Designing a minibinder against a Nocardia VbhA domain protein

How does a small protein hold on to a surface where oily and charged side chains lie side by side? Covering nonpolar groups is generally favorable, but covering a polar group strips away its water, a cost that a suitable partner must repay. The helices of our target, the antitoxin VbhA domain-containing protein from Nocardia, pose this problem. Every structure and binding effect described here is computed rather than measured.

The target sequence is: MTEPLPISEEFPDLFDGVPEQEQEAVVQVLASHRLDGMTLTREIVAEAIGYATGELSEAEYDQRVADRAATERG

The starting minibinder, 80 residues long, is: PSAPEIAIHLIASMLREDIEKYKARESKREKRRIVEAFEGVAPRWLAAVRGMTSSPELIERLERVLEEARREFEYLESLN

The binder meets the target with its first two helices. Each round makes one mutation in the parent sequence, meaning the best binder so far, and is judged against that parent.

What happens when V41->N puts a polar amide on the binder's second helix? Predicted binding is essentially unchanged, and valine stays. Valine rests against target S32 and D36, whereas asparagine keeps only S32. Nearby contacts shift as well, with no evident net cost.

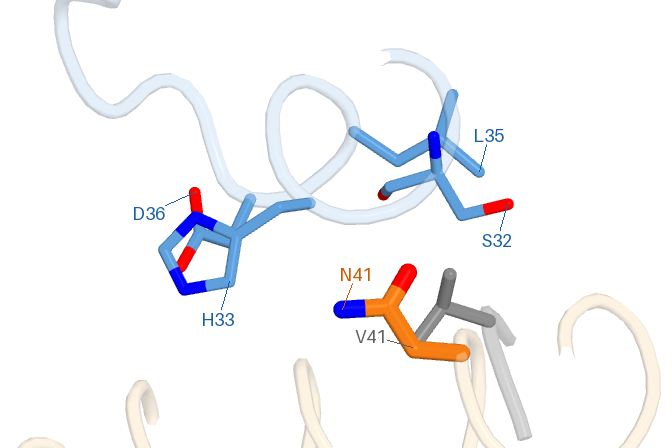
V41->N beside target S32, H33, L35 and D36, with the old side chain gray, the new one orange and target residues blue. The close-ups each come from a single predicted structure, whose polar contacts are dashed; the text goes by what most predictions agree on, which may be fewer bonds.

How does W45->F, a turn along the same helix, fare? It leaves predicted binding about the same and is not kept. Tryptophan lies against target V29 and H33 and donates a hydrogen bond to the V29 backbone. Phenylalanine cannot form that bond, but it touches both residues and adds S32, which may compensate.

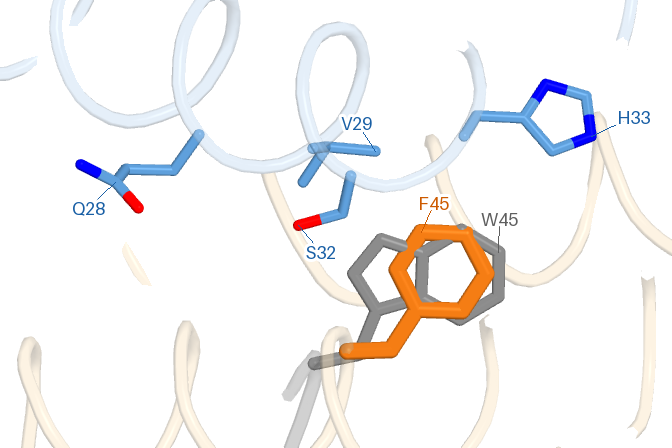
W45->F with target Q28, V29, S32 and H33.

What does reversing a charge on the first helix, E5->R, do? Predicted binding is effectively unchanged, so glutamate remains. Either side chain only grazes target Y51, which suggests that the position is too peripheral for its charge to matter.

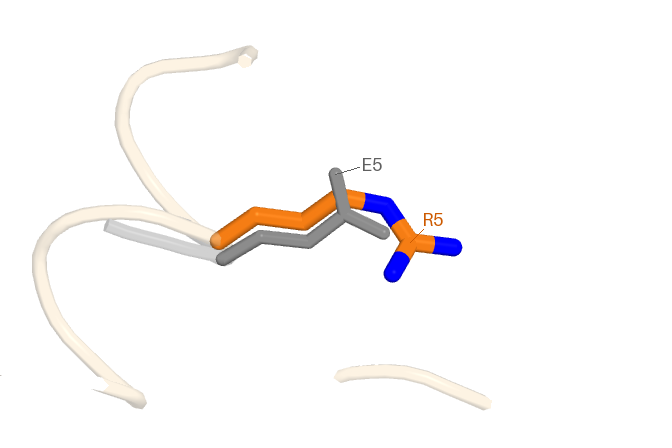
E5->R, with no target residue close enough to be drawn.

And if one nonpolar side chain replaces another on the first helix, M14->L? Predicted binding is improved, and L14 enters the parent sequence. Methionine reaches target V29, L30 and H33, while leucine in this model meets only H33, so added contact cannot explain the gain. Perhaps leucine, being less flexible, gives up less freedom on settling into the interface.

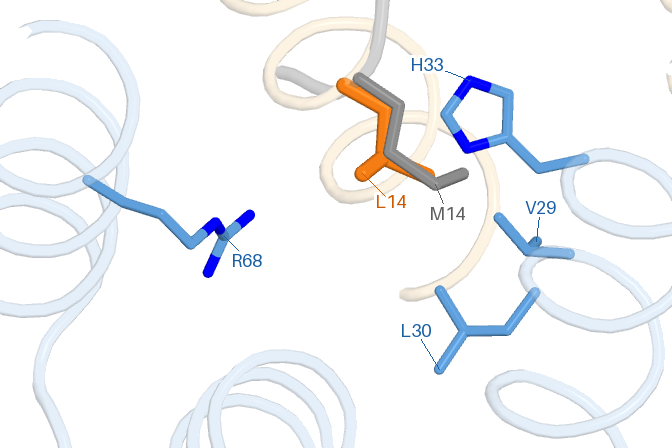
M14->L among target V29, L30, H33 and R68.

What follows from R16->Y, which trades a charge on the first helix for an aromatic ring? This improves predicted binding, and Y16 is carried forward. Arginine's salt bridge to target D62 gives way to a ring resting on target A69. Binder H9 and S13 also lose hydrogen bonds to target E58 and D62, respectively. Covering alanine's methyl group may be worth more than polar links that must compete with water.

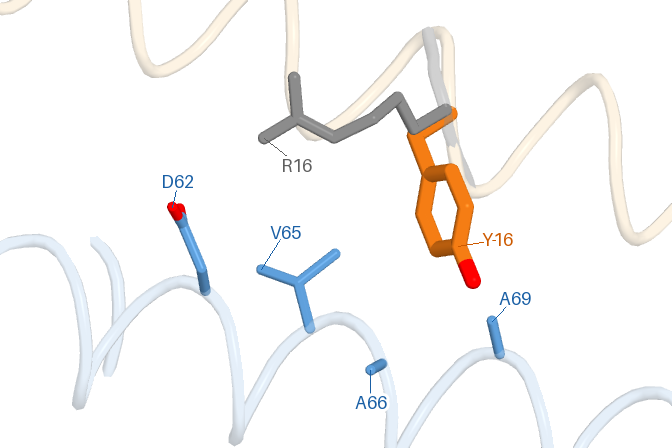
R16->Y near target D62, V65, A66 and A69.

Does A3->R, at the start of the first helix, make a difference? Predicted binding hardly moves, and alanine is retained. Arginine keeps alanine's contact with target Q21, reaches target A25 and forms a salt bridge with target E24. Elsewhere, however, binder A48 and M52 lose contacts and binder K23 approaches the like-charged target R73, so gains and losses may cancel.

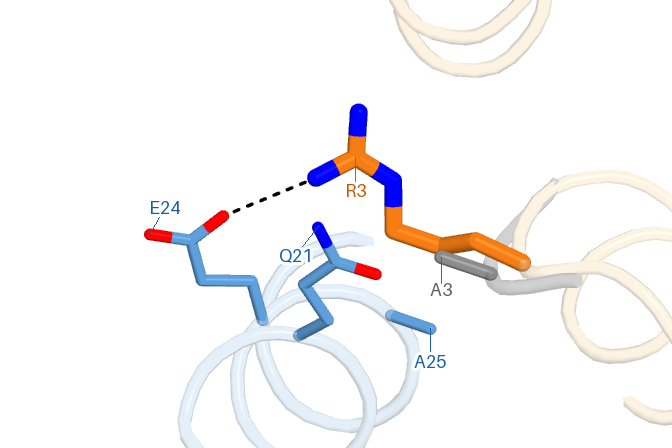
A3->R alongside target Q21, E24 and A25.

Suppose a side chain on the second helix shrinks, as in V41->A? Predicted binding is again about unchanged, and the parent keeps valine. Alanine gives up the side-chain contacts with target S32 and D36, but a backbone hydrogen bond to D36 survives, and binder L10 gains contact with target V29. These may cushion the loss.

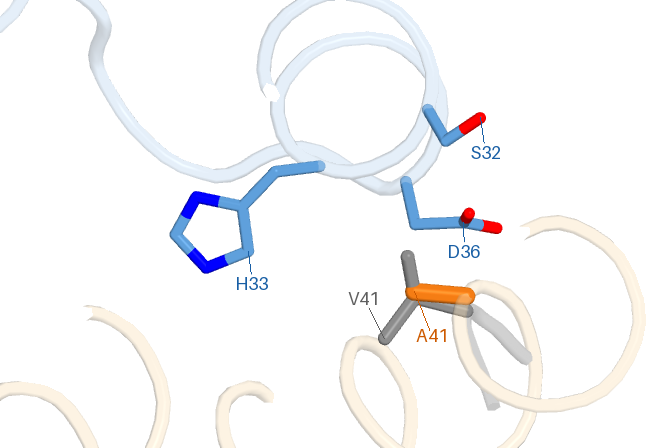
V41->A with target S32, H33 and D36.

What comes of removing a charge from the first helix with E20->Q? There is no real change in predicted binding, and glutamate stays. Both residues lean on target A69, a contact that presumably depends on their similar shape more than on charge.

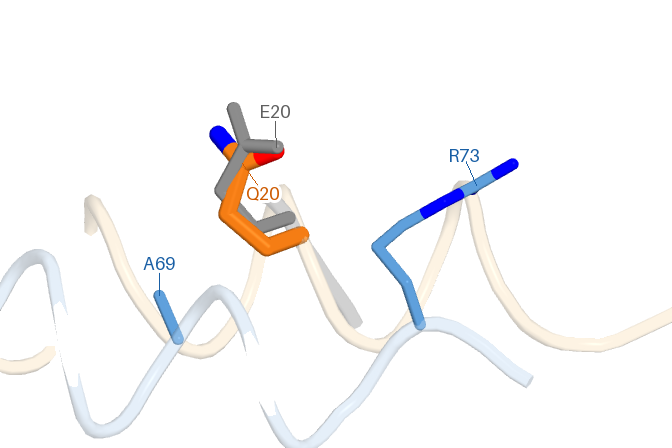
E20->Q near target A69 and R73.

What if S13->G removes a side chain from the middle of the first helix? Predicted binding is improved, and G13 joins L14 and Y16 in the parent sequence. Serine sits against target Y61 and V65, while glycine merely brushes V65. The contacts do not explain the gain, and glycine usually destabilizes a helix. Possibly it relieves crowding or avoids burying a hydroxyl group.

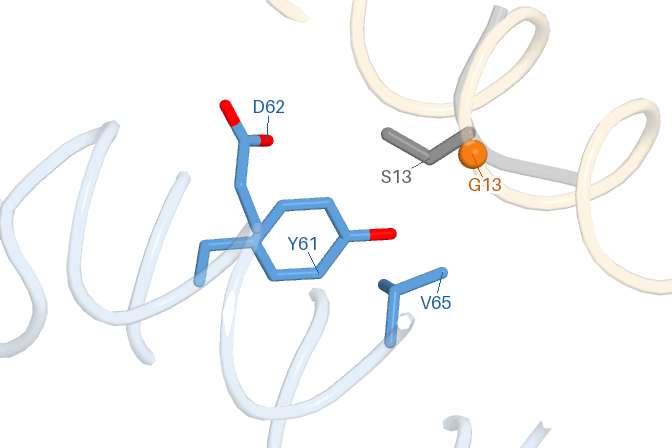
S13->G facing target Y61, D62 and V65.

How does W45->F behave in the present parent sequence? This time predicted binding is reduced, so tryptophan stays. Phenylalanine again exchanges the hydrogen bond to the target V29 backbone for contact with S32. Now binder A48 also parts from target Q28, and binder D18 replaces K21 against target M38. The hydrogen bond or the larger ring may matter more in this altered interface.

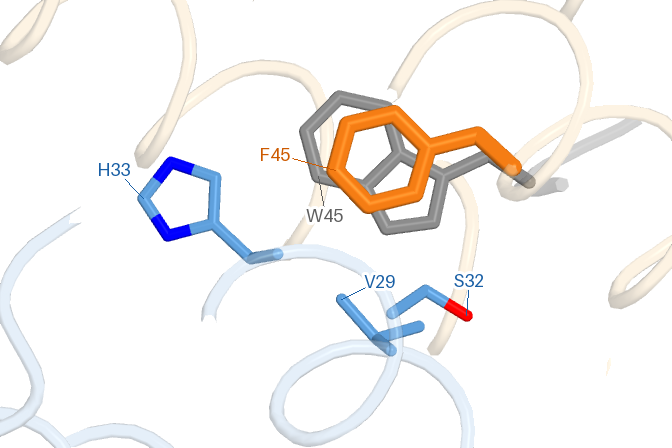
W45->F against target V29, S32 and H33.

And V41->N, tried on this same parent? Predicted binding is greatly reduced, and the mutation is dropped. As before, asparagine holds target S32 and lets go of D36, so the contacts do not account for the different result. A mutation tolerated in one sequence can be costly in a close relative.

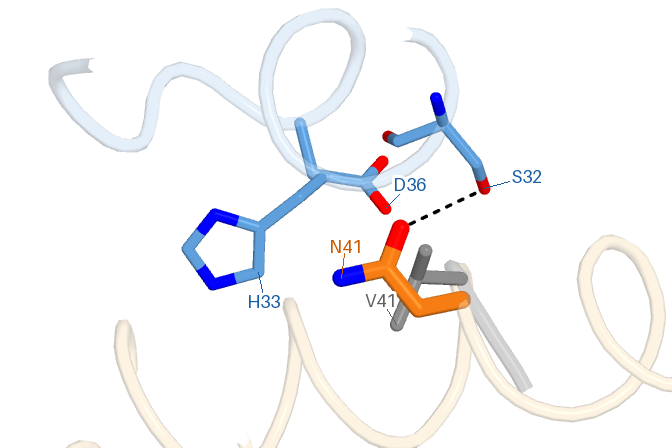
V41->N next to target S32, H33 and D36.

What does a ring do on the first helix in E20->Y? It leaves predicted binding practically unchanged and is not adopted. In this parent, glutamate touches target A69 and forms a salt bridge with target R73. Tyrosine lies against both, apparently an even trade of charge pairing for surface contact.

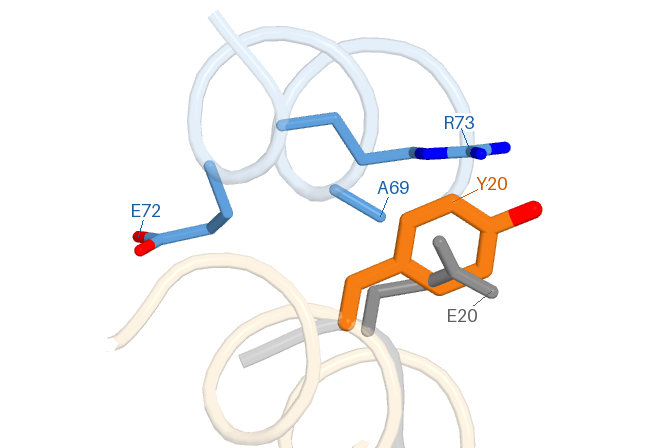
E20->Y with target A69, E72 and R73.

What about enlarging a nonpolar residue on the first helix, L10->F? Predicted binding falls sharply, and leucine remains. Leucine nestles among target V26, A48, Y51 and Y61. Phenylalanine loses Y51 and reaches V29 and L30, while binder K21 leaves target M38 and binder A37 and V41 leave target D36. The ring may fit only by pushing other parts of the interface apart.

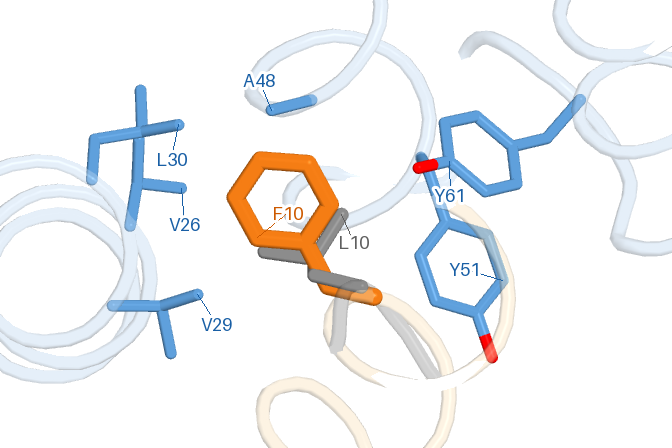
L10->F amid target V26, V29, L30, A48, Y51 and Y61.

How does a swap of isomers next door, I11->L, turn out? Predicted binding is strongly reduced, so isoleucine is kept. Both touch target V29, but among other shifts, binder W45 loses V29 and binder R44 loses target S32. Isoleucine's branching may help seat the second helix against the target.

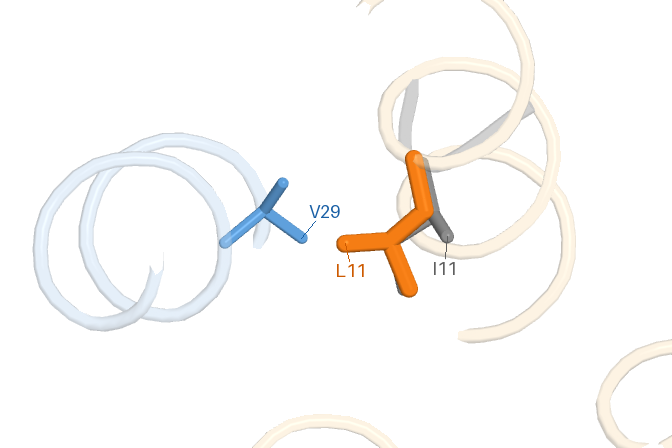
I11->L beside target V29.

What is the effect of D18->H, farther along the first helix? The result is a large reduction in predicted binding, and aspartate stays. Aspartate forms a hydrogen bond with target H33, whereas the new histidine rests on target M38, which binder A37 no longer touches. Depriving target H33 of its polar partner is a plausible cause.

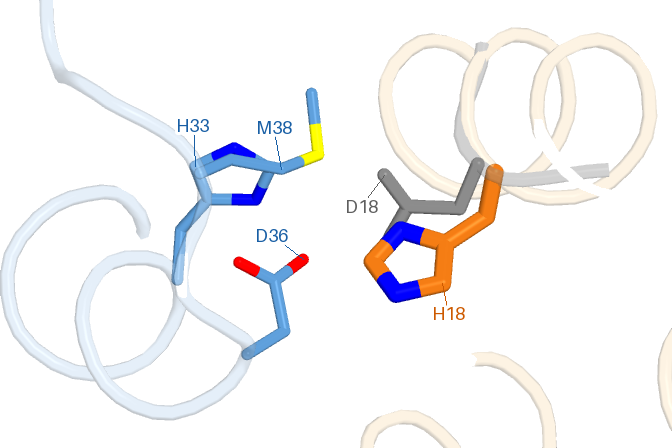
D18->H with target H33, D36 and M38.

Does one extra carbon on the second helix, V41->I, matter? It reduces predicted binding, and valine is retained. Isoleucine keeps target S32 but meets H33 in place of D36, and binder R44 loses its salt bridge to D36. The extra bulk may disturb how this helix sits over the target aspartate.

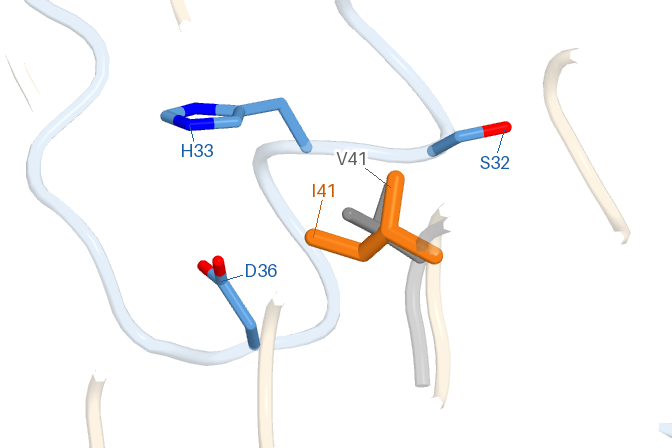
V41->I near target S32, H33 and D36.

What happens when the neighboring position gains a side chain, G40->N? Predicted binding stays about level, and the parent keeps glycine. Both residues only skim target D36. Some binder contacts with target D36 and M38 disappear without evident penalty, which cautions against blaming those same losses alone in other rounds.

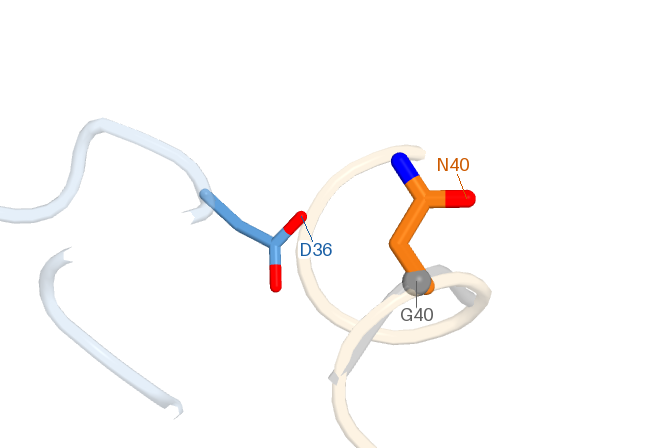
G40->N beside target D36.

How does the first helix take a large aromatic residue in E17->W? Predicted binding is reduced, so glutamate remains. Glutamate lies along target V65 and R68 and forms a salt bridge with R68, although it sits near the like-charged target E72. Tryptophan spreads over target I44, R68, A69 and E72 and hydrogen bonds to E72. That wider footprint seems not to repay the lost salt bridge and the rearrangements around it.

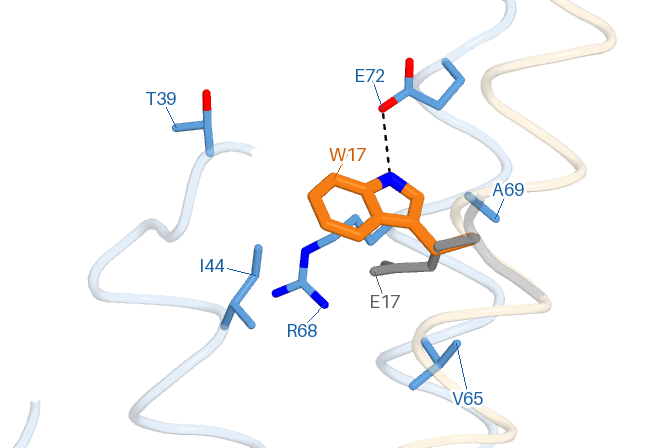
E17->W among target T39, I44, V65, R68, A69 and E72.

What does removing a hydroxyl group from the first helix, Y16->F, change? Predicted binding is much the same, and tyrosine stays. Either ring rests on target A69, suggesting that the ring provides the benefit at this position and the hydroxyl adds little.

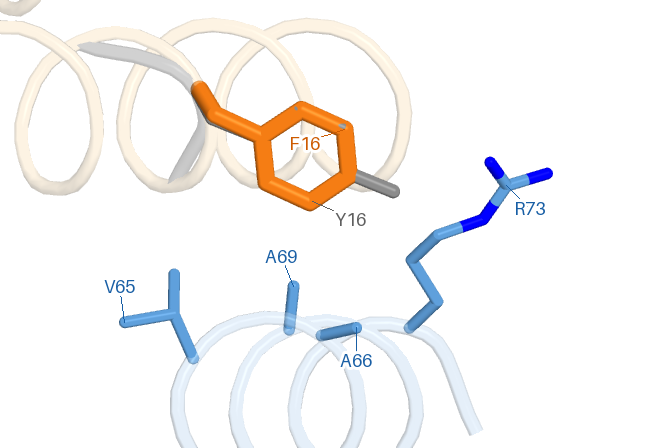
Y16->F with target V65, A66, A69 and R73.

The best design overall carries S13->G, M14->L and R16->Y. Its predicted binding is greatly improved over the start, and its interface is modelled with confidence.

Its sequence is: PSAPEIAIHLIAGLLYEDIEKYKARESKREKRRIVEAFEGVAPRWLAAVRGMTSSPELIERLERVLEEARREFEYLESLN

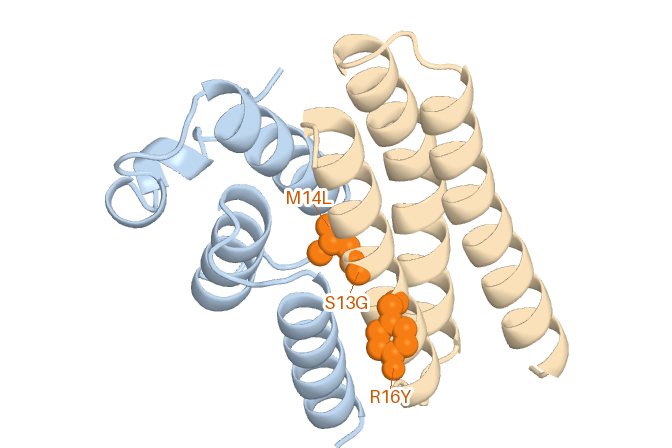
The whole final complex, with the target pale blue, the binder pale orange and the side chains that differ from the start as orange spheres.

So what does this target want from a binder? On the binder's first helix, the predictions favor nonpolar side chains of particular shapes: leucine at 10 among target V26, A48, Y51 and Y61, isoleucine at 11 against target V29, and leucine at 14, which meets target L30 and H33 in the final model. They prefer glycine to serine at 13, and an aromatic ring at 16 over target A69. Beside these they favor acidic partners for the target's polar groups, with binder E17 paired to target R68 and binder D18 to target H33.

On the second helix, once the first carries its three mutations, the predictions favor valine at 41 against target S32 and D36, and tryptophan at 45 with its hydrogen bond to the target V29 backbone. Binder positions 3, 5, 20 and 40 tolerate the mutations tried.

The predictions argue against extra bulk at binder positions 10 and 41, altered branching at 11, and rings in place of the acids at 17 and 18. They also disfavor asparagine at 41 and phenylalanine at 45, although both look harmless in the starting sequence. On this surface, predicted binding appears to reward a side chain's fit more than the breadth of what it touches.